# Fitting a minibinder to an isochorismatase-like protein

A site made mostly of loops, with hydrophobic side chains scattered among acidic and polar groups, poses two problems at once. A binder has to cover the greasy patches while offering hydrogen bonds to the polar groups it shields from water. The target here, an isochorismatase-like domain-containing protein from Actinomycetes, presented such a site to a 92-residue minibinder.

Target sequence: MRAALLIVDMQEMLVPLVWRGEELAARIAALARKARENGVPVIALRQIGAPGTDFDPESPGTRVSALLGLEPVDVVVDKTATDSFYRTGLAGLLVDRAVDTVVLTGLATDYCVDATARSAQSHGLDVVLVADGHAPSSDGDPTTGLTAEQVVARHNLLLSTAIHPGGRLRVLPSAEVEFTGP

Starting binder: GKKFPINPIVYAIAYLFKQQLKANKKQLKKLFKKGGKDNPELKKLYKQADDFYKEADEYLKNPNEIDISSKTLLKMKKVIKKARKAVKKYSQ

Modelled complex:
């Protein structure tokens, strides 16, 4: 296994909007330290938008959250869709580093994390979805009646059982994620 | 005319907050009808929820022409939380 840690949309303006965003940031920061200690690339995805908006690439709110403790060796990739691969350099970056497995974290469980997980499999990558390393954007959905906990649990189950010929998806809690080589 | 690309994260958050504000408005309206006297706290929250509901709805209708700021989204989140607490308080 040659892994990369993907950190999706953990940005300054988004972390305070989402369900338990600071607690999530702390868990992901710990994983990022573990990945770097084992020579595993840490790649942060950030959602960008039009100039003059809060998602302007130059806006302070668009920055990856300082809570993640990113270091100069870590890579930042900008994206404009929920799918982190859509019209980005992510696939090329992973190929250049001979990555065959992505360890997936970030925001949001049912949007960018979901889209990125499925797209990674379509790109021939295995996926480790970190069970406690993603969160939905809010603490409830009145249309469906699901709680944030239920959204996370549902997506962990659904993605772990959805067979894809391009790659396997496993779900592991952050404490069980290993970066100790092939 | 063409404006700018729709931000999928802002769109999703605005949609979700709109639905949460809609639910809050409905619950607060029921509480007005139960009481013999108006509650100023509930009236203020209903107005705030209604104003933000309209703002989210306007954005969602024209997401490539209208911007909705992160500051506004945070204010919406605060109103949603306050309304939920008030509904719980006055429903018991």
């Amino acid at each position: 296994m040659r892994a990369a840690l993907l950190i999706v949309d953990m940005q300054e303006m988004l972390v305070p909007l989402v369900w338990r965003g600071e607690e999530l940031a702390a868990r992901i920061a710990a994983l990022a330290r573990k990945a770097r200690e084992n020579g595993v690339p840490v790649i942060a995805l950030r959602q960008i938008g039009a100039p003059g908006t809060d998602f302007d690439p130059e806006s302070p709110g668009t920055r990856v959250s300082a809570l993640l403790g990113l270091e100069p060796v870590d890579v930042v990739v900008d994206k404009t869709a929920t799918d982190s691969f859509y019209r980005t350099g992510l696939a090329g970056l992973l190929v250049d580093r001979a990555v065959d497995t992505v360890v997936l974290t970030g925001l949001a469980t049912d949007y960018c994390v979901d889209a990125t997980a499925r797209s990674a499999q379509s790109h021939g990558l295995d996926v480790v979805l970190v069970a406690d390393g993603h969160a939905p954007s809010s603490d409830g959905d009145p249309t469906t009646g699901l709680t944030a906990e239920q959204v996370v649990a549902r997506h962990n189950l659904l993605l772990s059982t959805a067979i894809h010929p391009g790659g396997r998806l496993r779900v592991l809690p952050s404490a069980e994620v290993e970066f100790t080589g092939p | 005319g063409k404006k700018f690309p729709i931000n999928p994260i802002v769109y999703a958050i605005a949609y979700l907050f709109k639905q949460q504000l809609k639910a809050n408005k409905k619950q607060l309206k029921k509480l007005f009808k139960k009481g013999g006297k108006d509650n100023p706290e509930l009236k203020k929250l209903y107005k705030q929820a209604d104003d933000f509901y309209k703002e989210a709805d306007e954005y969602l209708k024209n997401p490539n022409e209208i911007d909705i700021s992160s500051k506004t989204l945070l204010k919406m989140k605060k109103v949603i939380k306050k309304a939920r607490k008030a509904v719980k308080k006055y429903s018991q």

All structures and outcomes described here were predicted by computation, and none was measured in an experiment.

In the starting model, binder helix 1 ran from the target's Q47 and F55, past Y111, to the loop around D141. Binder helix 3 lay against the target's D54, P16 and L17. Each mutant was compared with the parent sequence, meaning the best design up to that point.

## L to H at position 16 and Q to N at position 19

Together, these helix 1 mutations were expected to enhance affinity. Binder L16 had rested against the target's D141, a carboxylate to which a leucine side chain can offer no hydrogen bond. H16 hydrogen-bonded to target D141 and Y111 and packed against Y111 and S138. Binder Q19 had only grazed the target, whereas the shorter N19 hydrogen-bonded to target D141 and T143 and lay against D141 and P142.

Elsewhere, binder R84 gained hydrogen bonds to the target backbone, while binder Q20 lost its hold on target G140 and P142. Matching polar side chains to a polar loop probably explained the gain, though neither mutation was tested alone. This mutant became the parent sequence.

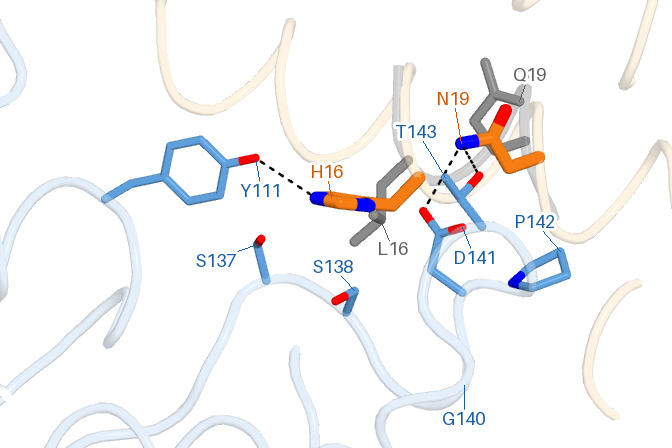
L to H at position 16 and Q to N at position 19, with old side chains in gray, new ones in orange, and target residues including Y111, D141 and T143 in blue. Only one of the repeated predictions is pictured each time, with dashes for its possible hydrogen bonds; the text goes by what most predictions agree on, which may be fewer bonds.

## A to M at position 12 and H to T at position 16

A reduction in affinity was expected from this pair. Binder M12 kept alanine's contact with target Y111 and also reached S137, but T16 made none of histidine's hydrogen bonds, and binder N19 lost its bond to target D141. Threonine, although polar, was probably too short to bridge the target's Y111 and D141. The methionine may have shared the blame.

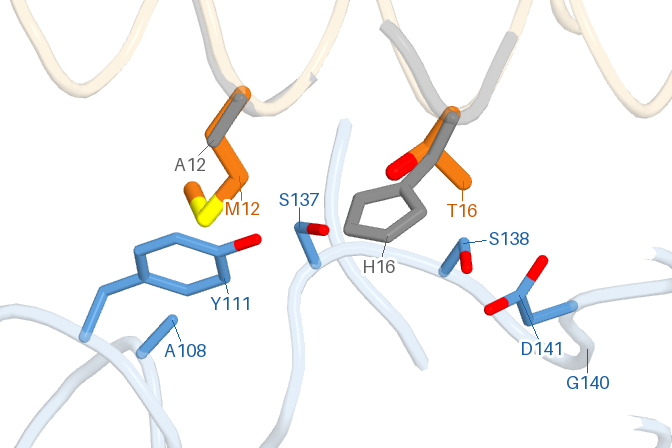
A to M at position 12 and H to T at position 16, near target Y111, S137, S138 and D141.

## F to L at position 4

This mutation was expected to leave affinity about the same. Binder F4, in a loop, had leaned on target A50. Leucine found no lasting contact, but the binder's neighboring P5 took up A50, which may have compensated. The parent sequence kept F4.

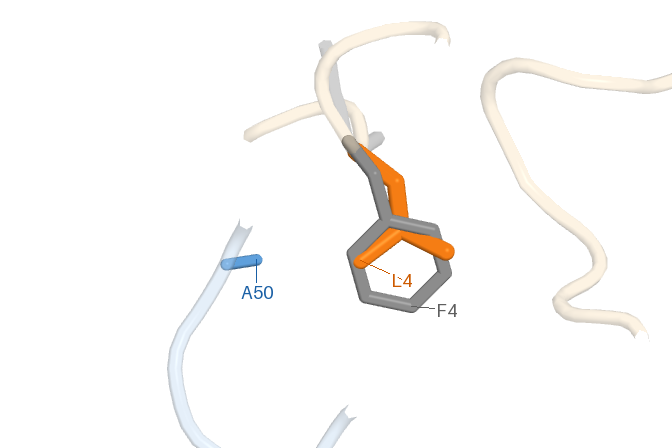
F to L at position 4, beside target A50.

## P to I at position 8 and S to T at position 69

The two mutations were expected to reduce affinity. At the start of helix 1, binder P8 had fitted against target Q47 and T82, and isoleucine retained only T82. Binder position 69 skimmed target D54 both before and after. The contacts therefore pointed to the loss of proline's compact ring, which suits the first turn of a helix, without proving it responsible.

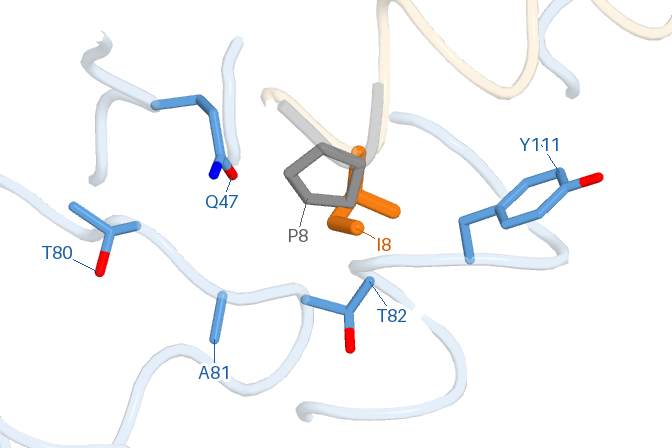
P to I at position 8, with target Q47, A81 and T82.

## N to Y at position 7 and P to T at position 8

Affinity was expected to fall with this mutant. Binder N7 had touched target F55, and binder P8 had touched target Q47 and T82, but neither replacement settled against anything. Binder I9 also lost target Q47 and C112, and binder F4 left target A50. The pair seemed to unseat the whole beginning of helix 1.

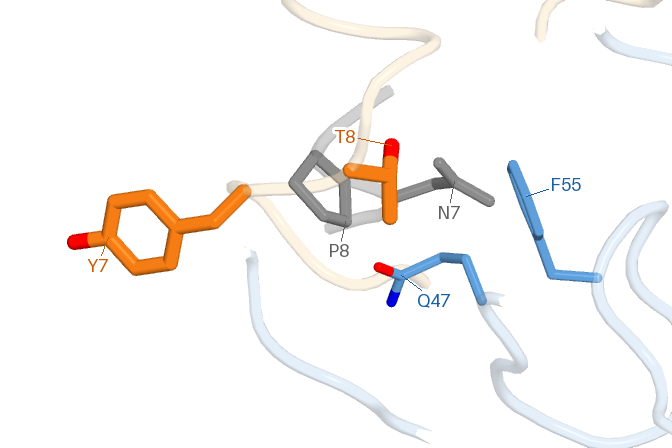
N to Y at position 7 and P to T at position 8, near target Q47 and F55, with the old binder laid onto the new pose.

## L to I at position 73

Little change in affinity was expected from this helix 3 mutation. Isoleucine matches leucine in size and hydrophobicity, and it covered target L17 as leucine had. Binder I13 slipped off target L17 and binder L74 off target P16, at no evident cost. The parent sequence retained L73.

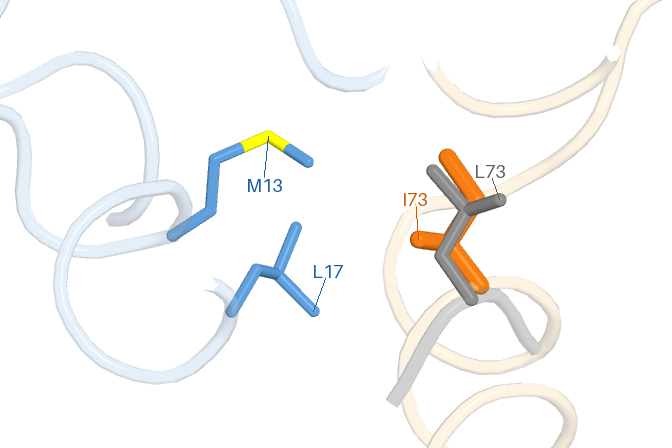
L to I at position 73, with target M13 and L17.

## L to V at position 73

Valine at the same position was expected to reduce affinity. It still met target L17, while farther away binder I9 lost target Q47 and binder I13 gained target S137. These contacts did not clearly explain the result. Since isoleucine was tolerated and both residues branch at the beta carbon, valine's smaller size was a likelier cause than its branching.

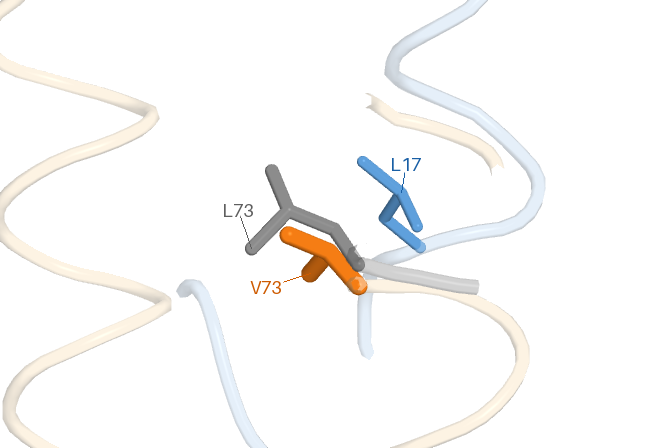
L to V at position 73, beside target L17.

## L to V at position 74 and K to F at position 77

This pair was expected to reduce affinity sharply. Binder L74 had covered target P16 and L17, and valine reached only L17. Binder K77 had both packed against target L17 and hydrogen-bonded to the backbone of P16, a double role suited to lysine's long carbon chain and terminal amine. Phenylalanine, whose side chain has no donor, merely brushed the surface.

On helix 1, binder N19 also lost its bond to target D141. A looser helix 3 may thus have disturbed the wider interface, though the two mutations could not be told apart.

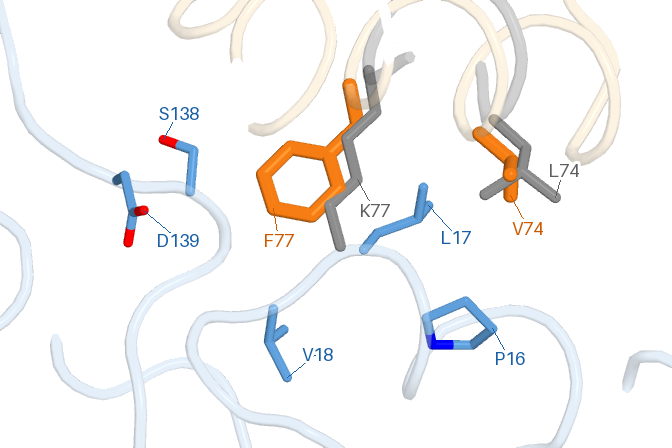
L to V at position 74 and K to F at position 77, around target P16, L17 and V18.

## R to Q at position 84

Expected affinity stayed about level. Binder R84 had hydrogen-bonded to the backbone of target D139 and G140, and the shorter glutamine made no consistent contact. Binder Q20 regained a bond to the backbone of target G140, perhaps offsetting the loss. The mutation was not carried forward.

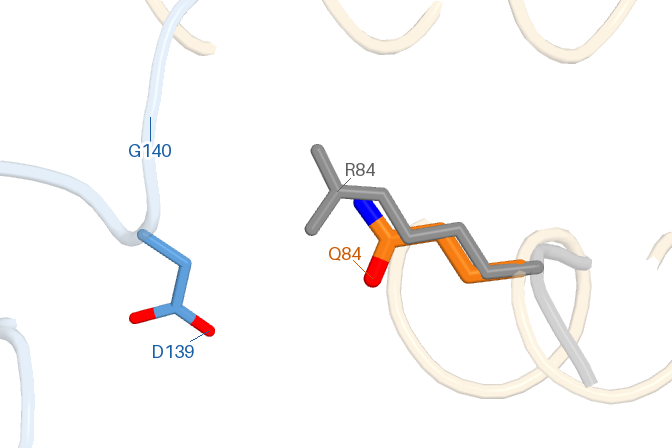
R to Q at position 84, with target D139 and G140.

## I to V at position 13 and S to F at position 69

These mutations were expected to reduce affinity. Valine lost the contact that binder I13 had made with target L17, and binder N19 lost its grip on target D141 and P142. Binder F69 did pack against target D54, but an aromatic ring is a poor substitute for water beside a carboxylate. Either that mismatch or the smaller side chain at position 13 could have been responsible.

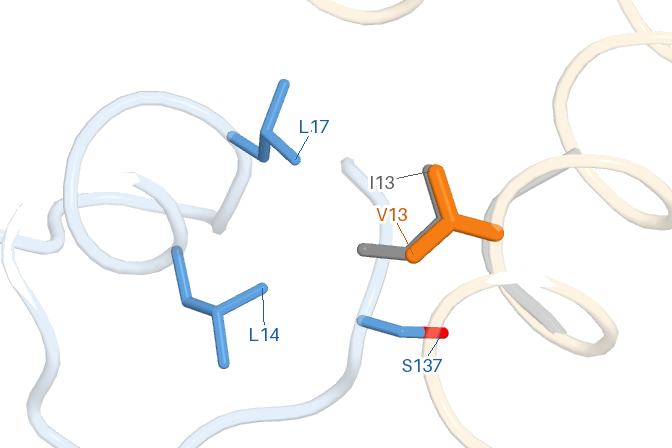
I to V at position 13, among target L14, L17 and S137.

## V to I at position 10 and N to Q at position 19

Reduced affinity was the prediction for this mutant. Binder I10 sat against target F55 just as valine had. Restoring glutamine at position 19 kept the hydrogen bond to target T143 but gave up the one to D141, and binder H16 lost its bond to that aspartate too. New bonds from binder Q20 to target S138 and G140 apparently did not compensate. Glutamine's extra methylene plausibly misplaced the amide, although a cost from isoleucine could not be excluded.

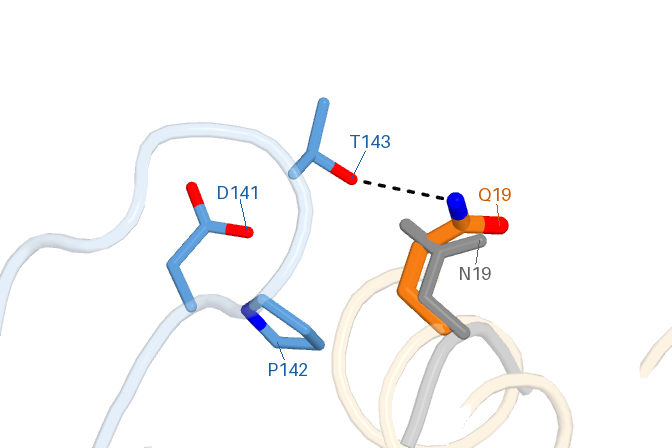
N to Q at position 19, facing target D141, P142 and T143.

## F to N at position 4

No appreciable shift in affinity was expected. Asparagine hardly reached target A50, and binder D67 lost contact with target T53. With both leucine and asparagine tolerated, the ring at position 4 appeared to contribute little. The parent sequence stayed as it was.

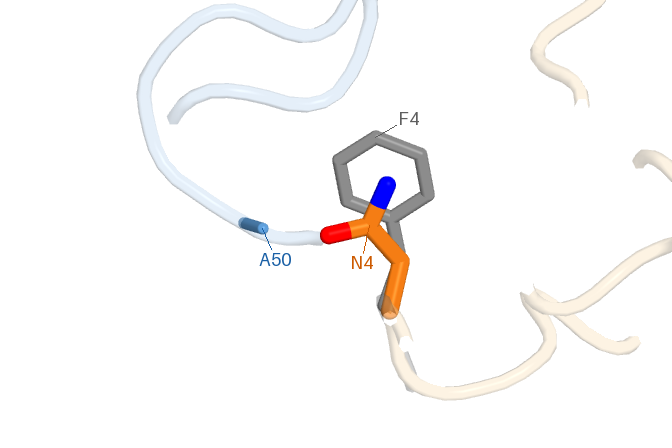
F to N at position 4, beside target A50.

## V to G at position 10 and N to T at position 19

This combination was expected to reduce affinity. Glycine removed the side chain that had rested on target F55, and it also tends to destabilize helices. Binder T19 lay near target D141 and T143 without bonding to them, and binder H16 again lost D141. Either mutation could have hurt, but both replacements of N19 had now coincided with that loss at H16, suggesting that the two binder residues worked together.

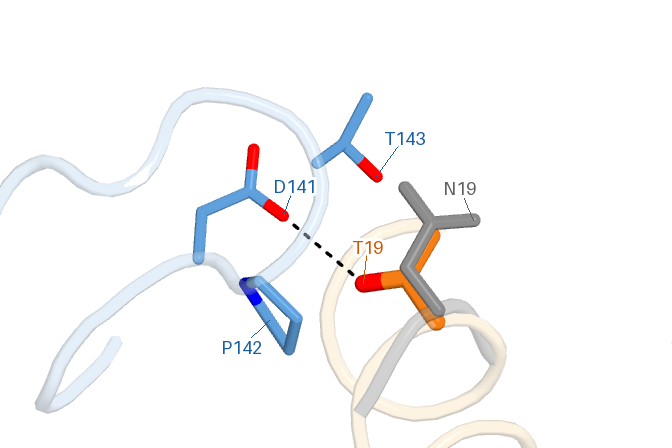
N to T at position 19, with target D141, P142 and T143.

## N to Q at position 7 and Q to M at position 20

The pair was expected to lower affinity, even though both new side chains gained contacts. Binder Q7 kept target F55 and hydrogen-bonded to Q47, while binder M20 settled onto target G140 and P142, which glutamine had only skimmed. However, binder P8 and I9 both lost their packing against target Q47. The new hydrogen bond may have displaced more valuable contacts, though its effect was not separated from that of methionine.

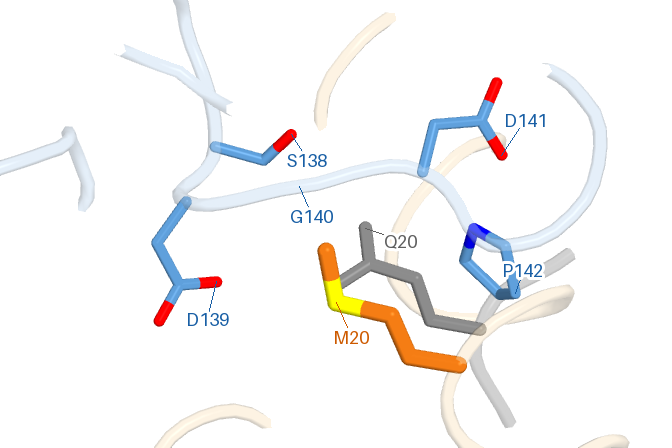
Q to M at position 20, along the target loop from S138 to P142.

## I to F at position 13

This single mutation was expected to enhance affinity. Binder I13 had packed only against target L17, whereas phenylalanine reached L17, V18 and S137. Binder K77 also gained a hydrogen bond to the backbone of target V18. The larger ring probably filled space between the hydrophobic patch and the polar loop, a reading consistent with the poorer showing of the mutant containing V13. F13 was kept.

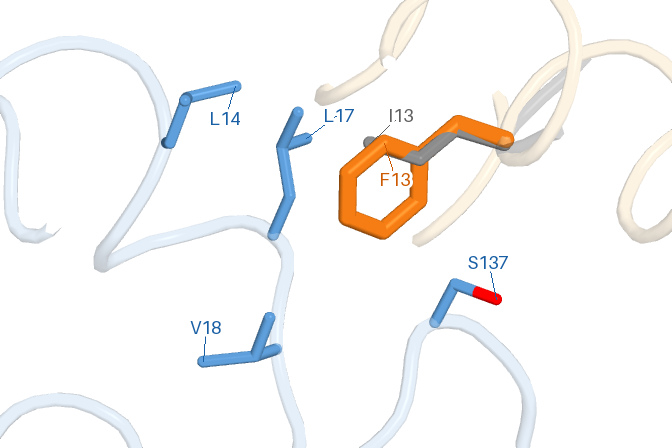
I to F at position 13, among target L14, L17, V18 and S137.

## The resulting design

The best design carried I to F at position 13, L to H at position 16 and Q to N at position 19. Together they were expected to enhance affinity greatly over the starting binder.

Final binder: GKKFPINPIVYAFAYHFKNQLKANKKQLKKLFKKGGKDNPELKKLYKQADDFYKEADEYLKNPNEIDISSKTLLKMKKVIKKARKAVKKYSQ

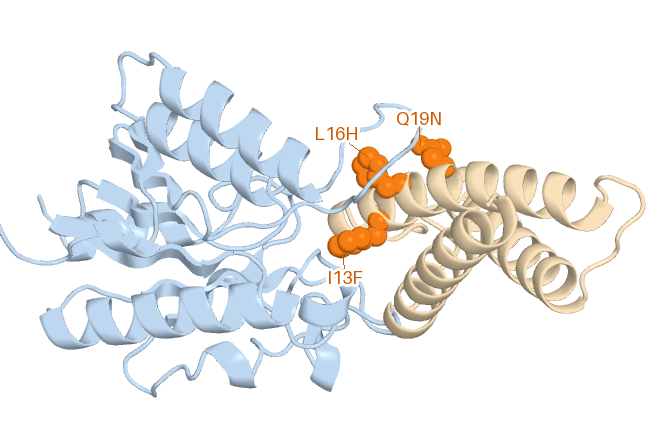
The whole final complex, with the target in pale blue, the binder in pale orange and the side chains that differ from the start as orange spheres.

## What this target wants from a binder

On binder helix 1, the predictions favored a large hydrophobic side chain followed by well-placed polar ones. F13 spanned target L17, V18 and S137, while H16 and N19 converged on target D141 and also bonded to Y111 and T143, respectively. Ahead of them, binder N7, P8, I9 and V10 seated the helix around target Q47, F55 and T82.

On helix 3, the favored designs covered target L17 with a leucine-sized residue at position 73, leucine at 74 and a lysine at 77 that also bonded to the target backbone. Binder S70 hydrogen-bonded to target D54 but was never varied. Binder positions 4 and 84 tolerated the substitutions tried.

The predictions disfavored mutants that shrank the hydrophobic side chains at binder positions 10, 13, 73 or 74, replaced N7, P8 or K77, or changed the reach of H16 or N19. Most of that evidence came from paired mutations, so it implicated individual residues only tentatively. Across those mutants, adding a contact did not raise predicted affinity when the packing at target Q47 or the hydrogen bonds to target D141 were lost.